Biochemist: How does an antibody grip a surface where greasy helical side chains lie among acidic ones? Burying the first is favorable, but burying the second without partners is costly. The target is a grass endonuclease/exonuclease/phosphatase domain-containing protein.

Target sequence: MKGIFWNSRGLKDLPKRRFLAEASLEHRLDFIALSETGRDNFAPQFLSSLAGGVDFDWHCLPPRGRSGGILLGVRCDSLEVRSVVMGDFAVKFRVRSKVDGFNWALVAVYGAAQPELKPEFLADLVWICGSEQLPILVGGDFNIIRRREEKNNDNFDGRWSFMFNTIIESLDLREIELSGRKFTWA

Starting Fv, numbered sequentially along each chain: VH: QVQLVQSGSELKKPGASVKVSCKASGYTFTGFVINWVRQAPGQGLEWMGWINASTGKPTYAQGFTGRFVFSLDTSVSTAYLQISSLKAEDTAVYYCARSRFVKFGDYAVFIPMDVWGQGTTVTVSS VL: DIQMTQSPSTLSASVGDRVTITCRASQSIRKFLAWYQQKPGKAPKLLIYKADYLESGVPSRFSGSGSGTEFTLTISSLQPDDFATYYCQQLYSAPLTFGQGTKLEIK

Structure prediction before any mutation:
């Protein structure tokens, strides 16, 4: 099972889209989660190109305002989407592996950048993840600095990091170290 | 499967006591709270409070701080509601329902009641 | 304490109708509101959480909206199975108060 969580910062750039397609084919990605897509709809040919022509089941959470947006897709020959939950800041798929019948949940998040919306983002994590009975994988752009080393300037806000770490502990989630963004498996 | 199974209906006289049980199965009991909700005949739902299954600490809504006692037996994943000095107005269906909350400094997030017991009818009459 | 007021108290409608039930909070609860369905003799069933998130297994004809103090539950095309009593509940702060209920009856 291989996947990518990537803050795309828009999808206008052809070299960026080509890189994603090549990575998907080379590594045989089973899922692709893109945040900060900046768009509310995508043509089928555009979506097909992101995965290098491989058949993916895509779902789009539209951006709120001019920022954000989530595009989550799973490889159709690997994973079956059984249900979709669209939150304000997250998309959850309940999926079934076509290889062994394993059921699990895949969550892509894009956290609120605005301080006044961070409580609503944390609530999404608790609500979407906290009631889930299946094994769950959470990833994406949390827009929350968990530790000072994750932020290279003086803008560290310990209050939001404390709240996020409290969620991780309260939901019995574990951090998995990966390239790019950190995510959680339980 | 996740479920809450309550004890059977009770017929009581005024002044007696009753203890309703709520047995949980299919999930980690100590990760949640158990809410108690009252519904008098022909009336709406009334939140009575909850008990935290990890700490044993009850929280009561105003109006339920006297004769109503929440308790647990975590060894059998069971919550209890005890009502003493029963009155006719205690006649109702009593539901248990699981939920969860997470506290973050000044904020709390409450997960809704996704699993309910079937209800226990308590009838108080002379 | 946060008071939750539902309207109407009773609603008569026919199969196929679009119906809307309103829930008003006495103060802002942001989006921390749930909707429940209850049929006679049965426990309540969760339909919607966080104002507009549909619970798993709930038909897509159900939807929620609102934030702050004003919330709605909408059934886009009423089915025979939808005749029930509906309750909102605020989840912003304890006590976790319910609305008084809206009974949806067949016309």
């Amino acid at each position: 099972m291989k996947g990518i969580f990537w803050n795309s910062r828009g999808l206008k750039d052809l070299p960026k889209r080509r890189f994603l397609a090549e990575a998907s084919l080379e590594h045989r990605l089973d899922f692709i989660a893109l945040s900060e897509t900046g768009r509310d709809n995508f043509a089928p040919q555009f979506l097909s190109s992101l995965a290098g022509g491989v058949d993916f089941d895509w779902h789009c959470l539209p951006p709120r305002g001019r920022s954000g947006g989530i595009l989550l897709g799973v490889r159709c020959d690997s994973l079956e989407v059984r249900s979709v939950v669209m939150g304000d800041f997250a998309v959850k798929f309940r999926v079934r592996s076509k290889v062994d019948g394993f059921n699990w949940a895949l969550v892509a998040v894009y956290g609120a950048a605005q301080p006044e919306l961070k409580p609503e983002f944390l609530a999404d994590l608790v609500w979407i993840c906290g009631s889930e009975q299946l094994p769950i994988l959470v990833g994406g752009d949390f827009n929350i600095i968990r530790r000072r080393e994750e932020k290279n300037n003086d803008n560290f806000d310990g209050r939001w990091s404390f709240m996020f770490n409290t969620i991780i502990e309260s939901l019995d989630l574990r951090e998995i170290e990966l390239s790019g963004r950190k995510f959680t498996w339980a | 499967q996740v479920q809450l199974v309550q004890s059977g209906s009770e017929l009581k006289k005024p002044g007696a006591s009753v203890k309703v049980s709520c047995k949980a199965s299919g999930y980690t009991f100590t990760g949640f709270v158990i809410n108690w909700v009252r519904q008098a005949p022909g009336q709406g739902l009334e939140w009575m409070g909850w008990i935290n299954a990890s700490t044993g600490k009850p929280t009561y809504a105003q109006g339920f701080t006297g004769r109503f006692v929440f308790s647990l037996d975590t060894s059998v994943s069971t919550a209890y509601l005890q009502i003493s000095s029963l009155k006719a107005e205690d006649t109702a269906v009593y539901y248990c329902a699981r939920s969860r909350f997470v506290k973050f400094g000044d904020y709390a997030v409450f997960i809704p009641m996704d699993v309910w017991g079937q209800g226990t009818t308590v009838t108080v009459s002379s | 304490d946060i008071q939750m007021t539902q309207s109407p108290s009773t609603l008569s409608a026919s199969v196929g109708d679009r119906v809307t039930i309103t829930c008003r909070a006495s103060q802002s609860i942001r989006k921390f509101l749930a909707w429940y369905q209850q049929k006679p003799g049965k426990a309540p069933k969760l339909l919607i959480y966080k104002a507009d998130y549909l619970e798993s297994g709930v038909p897509s004809r159900f939807s929620g909206s609102g934030s702050g103090t004003e919330f709605t539950l909408t059934i886009s095309s009423l089915q025979p199975d939808d005749f029930a009593t509906y309750y909102c509940q605020q989840l912003y702060s304890a006590p976790l108060t319910f609305g008084q209920g809206t009974k949806l009856e067949i016309k």

Structural biologist: All structures and binding changes here are computed, and none is confirmed by measurement.

Biochemist: The starting design has no reliable pose to read contacts from. Would heavy G105→S + heavy I111→L + light E55→Q count as affinity-maturing?

Structural biologist: Yes, predicted affinity matures, and this becomes the template. Heavy L111 rests on target V126 and W127, while the other two make no steady contact. Leucine may fit that greasy patch well, but no replacement is tested alone.

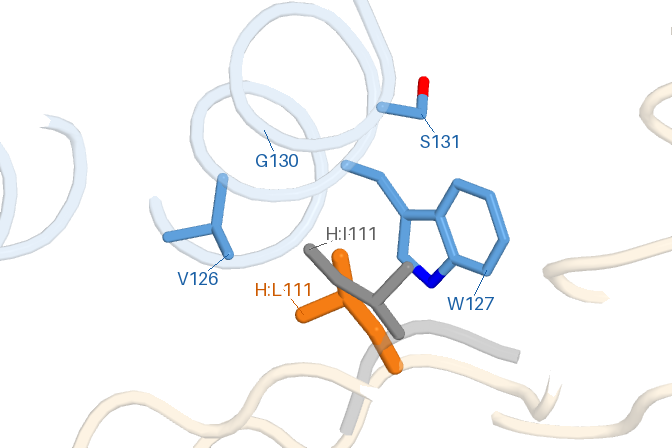
Heavy I111→L beside target V126 and W127, with the old side chain gray, the new orange and the target blue. The close-ups each come from a single predicted structure, whose polar contacts are dashed; some don't hold up in repeat predictions, and the text doesn't count them.

Biochemist: Heavy P112 and light Y49 both lie against target W127. Is heavy P112→S + light Y49→E expected to bind less well?

Structural biologist: Yes, weaker binding is predicted, and the pose becomes uncertain. Trading two rings for polar groups probably leaves the tryptophan poorly covered.

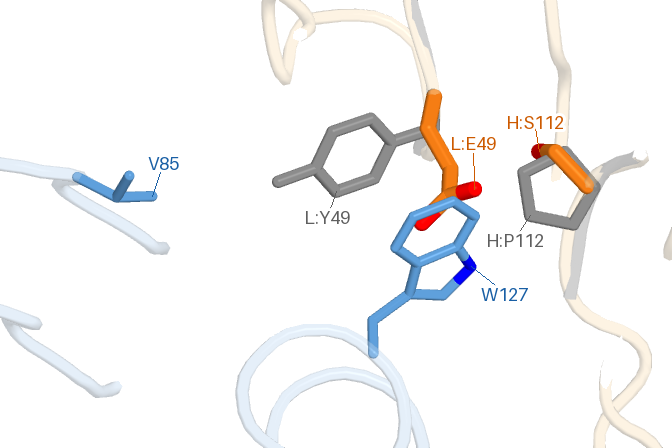
Heavy P112→S + light Y49→E near target V85 and W127, laid onto the template's pose.

Biochemist: What happens with heavy P112→E alone, at that same tryptophan contact?

Structural biologist: Predicted binding drops sharply, with no dependable pose. Like serine, glutamate gives up proline's nonpolar ring and backbone restraint, and it adds charge near an acidic surface.

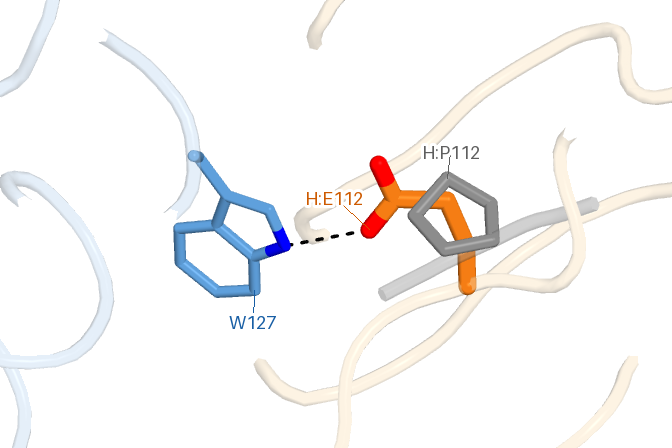
Heavy P112→E beside target W127.

Biochemist: Light R30 only grazes target E116, P119 and E120. True or false: light R30→Y favors binding.

Structural biologist: False; it is predicted to disfavor binding strongly, and no clear pose emerges. Such faint contacts explain little, though arginine may attract the glutamates from a distance.

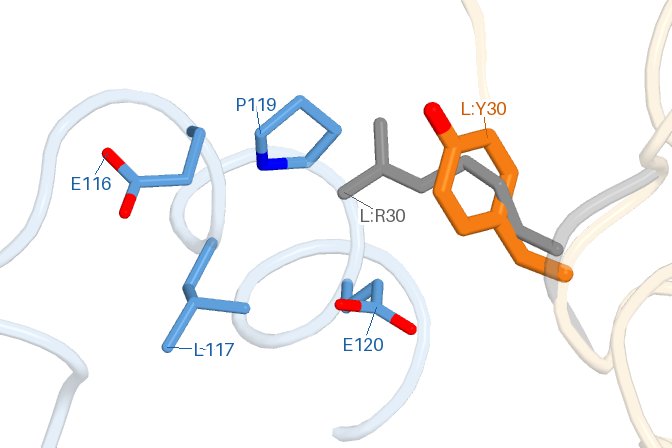
Light R30→Y near target E116, P119 and E120.

Biochemist: Heavy F104 leans on target M163 and I167, and heavy L111 on V126 and W127. True or false: heavy F104→W + heavy L111→P strengthens binding.

Structural biologist: False; modelled binding gets much weaker, without a settled pose. Tryptophan may be too bulky, or proline may distort CDR-H3.

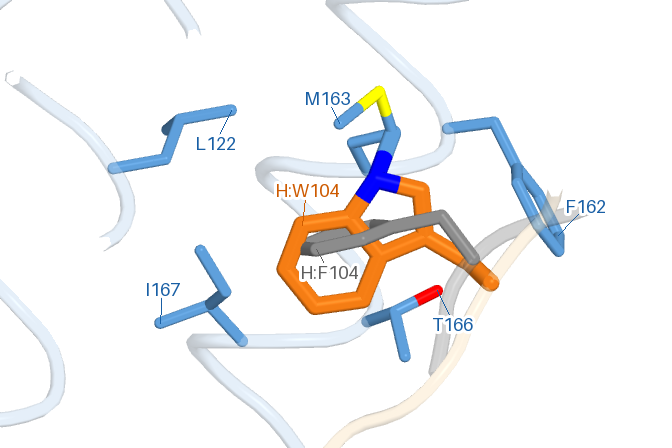
Heavy F104→W beside target M163 and I167.

Biochemist: Light K31 pairs with target D88, and light Y49 covers W127. Light Y53 touches target G87 and hydrogen-bonds to D124 and the D88 backbone. Does light K31→R + light Y49→K + light Y53→R push affinity up or down?

Structural biologist: Far down, by prediction, and the pose is unresolved. Extra positive charge apparently cannot make up for two lost aromatic rings, though the blame cannot be divided.

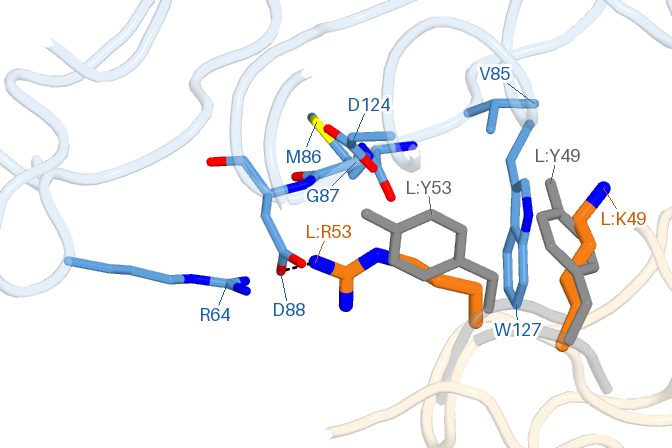
Light Y49→K + light Y53→R near target D88, D124 and W127.

Biochemist: Heavy F110 just brushes target W127, and light Y53 has those hydrogen bonds. Would heavy F110→Y + light Y53→F mature affinity?

Structural biologist: No, computed affinity stays about flat, so the template stands. Light F53 loses the hydrogen bonds but lies along target M86, G87 and D88. Heavy Y110 gains a backbone hydrogen bond to target W127, and heavy R100 bonds to the G130 backbone. Gains may offset losses.

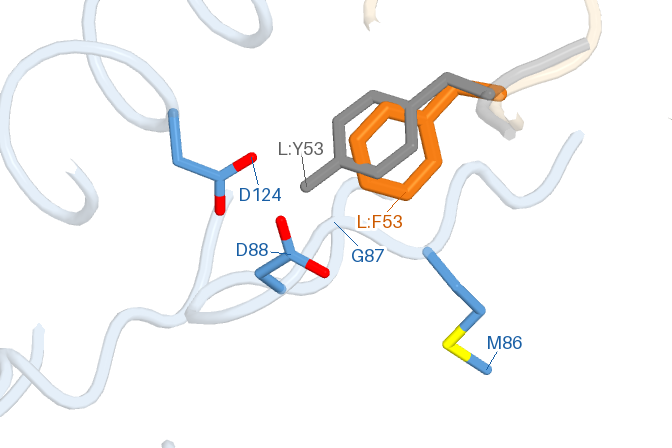
Light Y53→F beside target M86, G87, D88 and D124.

Biochemist: Back to light R30, at the fringe of target E116, P119 and E120. Is light R30→F predicted to bind less well than the template?

Structural biologist: Yes, much weaker binding is predicted, with no trustworthy pose. Both aromatics fare badly, suggesting that this template needs arginine's charge or flexibility there.

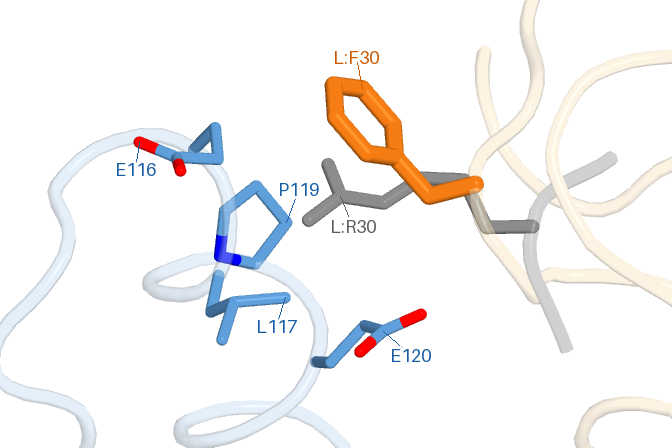
Light R30→F near target E116, P119 and E120.

Biochemist: Heavy G31 makes no steady contact. What happens with heavy G31→K?

Structural biologist: Binding is expected to go up, and this is the new template. The lysine reaches target D172, plausibly drawn by its charge. The pose shifts: heavy R100 settles on target G130, light Y53 gains a hydrogen bond to D88, and light F32 trades A123 for E120.

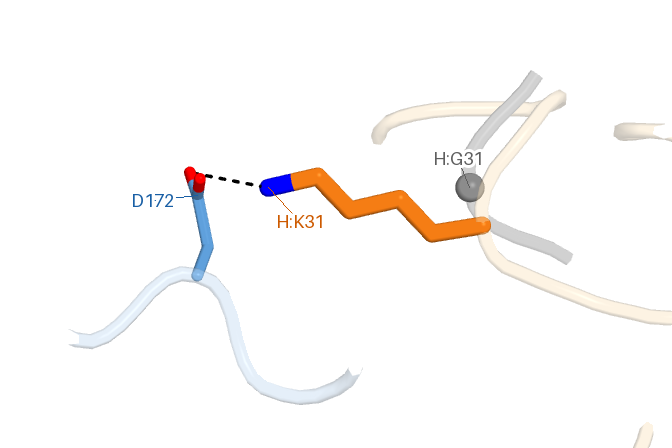
Heavy G31→K beside target D172.

Biochemist: Heavy S105 now skims target R159 and F162, while light F32 rests on P119 and E120. True or false: heavy S105→G + light F32→K favors binding.

Structural biologist: True, as modelled, and both carry forward. The pose shifts again, with light K32 against target W127 and the restored heavy G105 grazing M163. Heavy F104 gains target A123, heavy V109 moves from L122 to W127, and heavy L111 gains G130. Light R30 loses bonds to target E116 and E120, so closer hydrophobic packing may outweigh them.

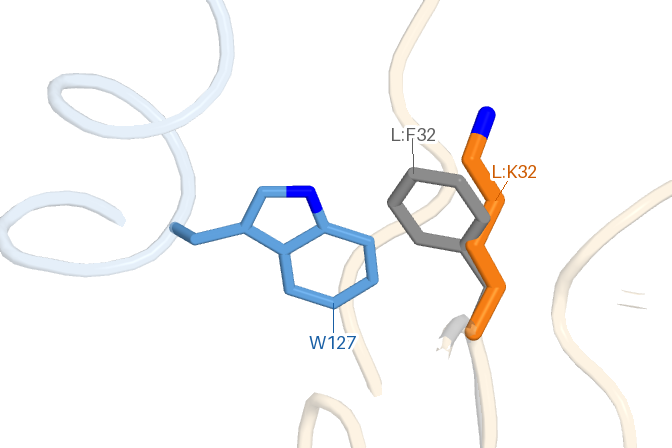
Light F32→K beside target W127, with the old binder laid onto the new pose.

Biochemist: Heavy Y107 contacts target P119 and M163. Light D52 has no steady partner, and light L54's backbone hydrogen-bonds to target R94. True or false: heavy Y107→L + light D52→S + light L54→V strengthens binding.

Structural biologist: True, predicted binding improves, making this the template. Heavy L107 keeps only target P119, light S52 remains free, and light V54 retains the backbone bond. Heavy F104 gains target V126 and T166, and heavy D114 hydrogen-bonds to Q133. The smaller leucine may let the loop settle, or shedding an acid may help.

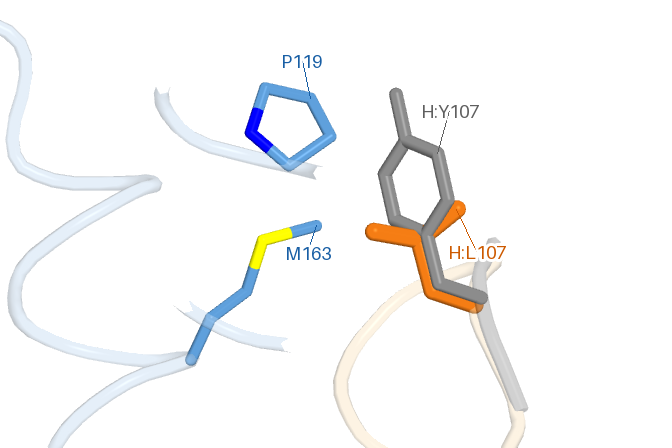
Heavy Y107→L near target P119 and M163.

Biochemist: Heavy R100 hydrogen-bonds to the backbone of target G130 and S170, and heavy V102 touches V126. Light K50 lies on target W127 and forms salt bridges with D88 and D124. Does heavy R100→Y + heavy V102→I + light K50→R move affinity up or down?

Structural biologist: Steeply down, in the prediction. Heavy Y100 hydrogen-bonds to target S170 but loses G130, heavy I102 adds I167, and light R50 loses the D124 bridge. Heavy F104 lets go of target L122, A123 and V126, so the added bulk may pry it away.

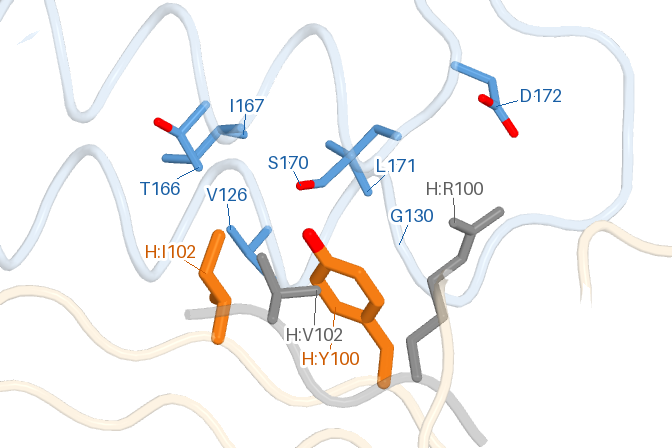
Heavy R100→Y + heavy V102→I near target V126, G130, I167 and S170.

Biochemist: Heavy G105 grazes target M163, and light S56 touches R94. Light Y53 keeps its hydrogen bonds amid target V85, G87, W127 and I128. Would heavy G105→D + light Y53→H + light S56→P mature affinity?

Structural biologist: No, expected affinity erodes badly, leaving no credible pose. Histidine, like arginine earlier, may be too polar to replace a ring that phenylalanine could mimic. The added acid or proline could equally be responsible.

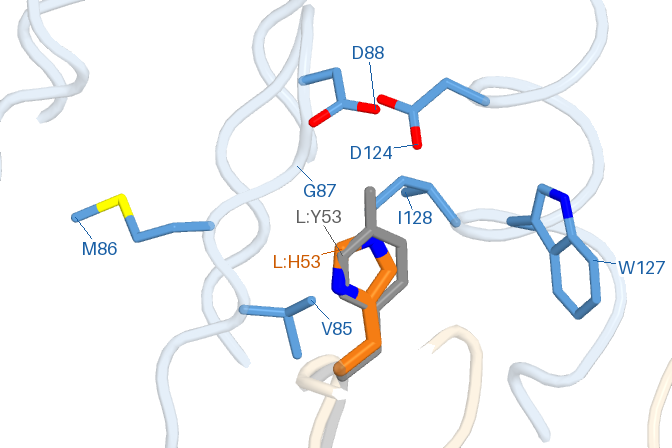
Light Y53→H near target V85, D88, D124 and W127, laid onto the template's pose.

Biochemist: Is light S56→D, at that contact with target R94, expected to bind less well?

Structural biologist: No, comparable binding is predicted, and the template keeps serine. Aspartate forms a salt bridge with target R82 and touches R94 and L134, but it sits near E132. Attraction and repulsion may cancel.

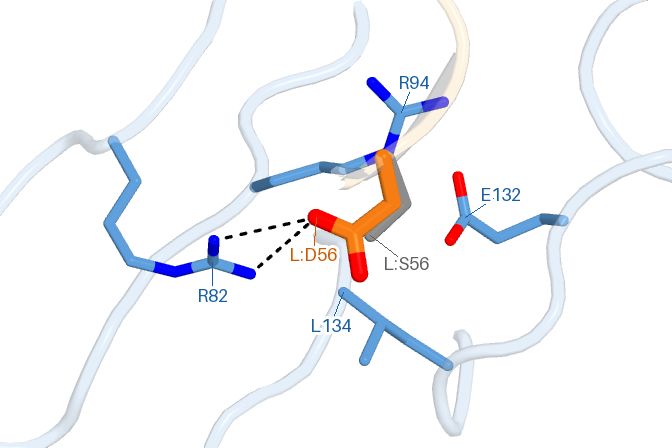
Light S56→D among target R82, R94, E132 and L134.

Biochemist: Heavy R100 holds the target backbone, heavy F104 nestles among target L122, A123, V126, M163, T166 and I167, and heavy V109 covers A123, V126 and W127. What happens with heavy R100→W + heavy F104→V + heavy V109→K?

Structural biologist: Computed binding goes down, in a different pose. Heavy K109 forms salt bridges with target D88 and D124. However, heavy W100 lies around target W127 without arginine's hydrogen bonds, and heavy V104 loses V126, T166 and I167. The new charge pairs apparently do not repay those losses.

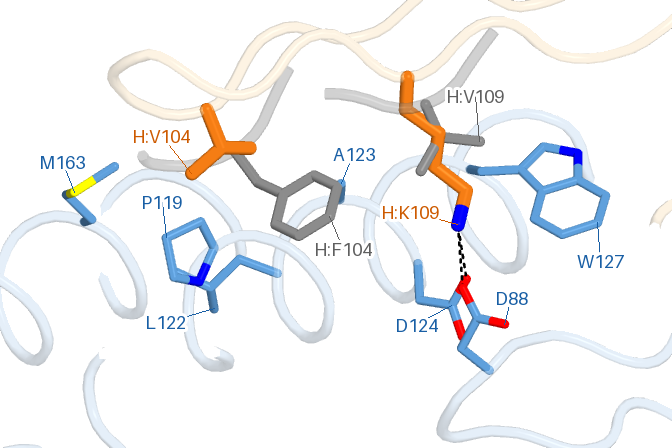
Heavy F104→V + heavy V109→K near target D88, L122, D124 and M163, with the old binder laid onto the new pose.

Biochemist: Which design is best overall?

Structural biologist: The template carrying heavy G31→K + heavy Y107→L + heavy I111→L + light F32→K + light D52→S + light L54→V + light E55→Q. Its predicted binding is far better than the starting design's, and its modelled interface is confident.

Final Fv: VH: QVQLVQSGSELKKPGASVKVSCKASGYTFTKFVINWVRQAPGQGLEWMGWINASTGKPTYAQGFTGRFVFSLDTSVSTAYLQISSLKAEDTAVYYCARSRFVKFGDLAVFLPMDVWGQGTTVTVSS VL: DIQMTQSPSTLSASVGDRVTITCRASQSIRKKLAWYQQKPGKAPKLLIYKASYVQSGVPSRFSGSGSGTEFTLTISSLQPDDFATYYCQQLYSAPLTFGQGTKLEIK

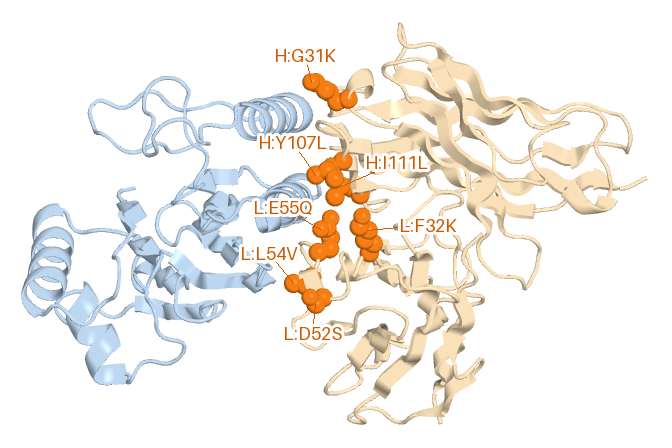
The final complex, with the target pale blue, the binder pale orange and side chains differing from the start as orange spheres.

Biochemist: So what does this target want?

Structural biologist: The predictions favor hydrophobic cover for target V126 and W127. Heavy V109 and L111 touch both, while light Y49, L91, K32 and K50 surround the tryptophan. Heavy F104 supplies a medium-sized aromatic between the target's helices, and light Y53 a ring beside target G87.

Around that core, they favor well-placed positive groups: heavy K31 at target D172, light K31 at D88, light K50 at D88 and D124, and heavy R100 at the backbone of G130 and S170.

The clearest things to avoid are glutamate at heavy 112 and aromatics at light 30, each tried alone on an early template. Combined mutants also caution against resizing heavy F104, replacing heavy R100 with an aromatic, or exchanging the light-chain tyrosines for charged or more polar residues. A new salt bridge does not by itself ensure better predicted binding.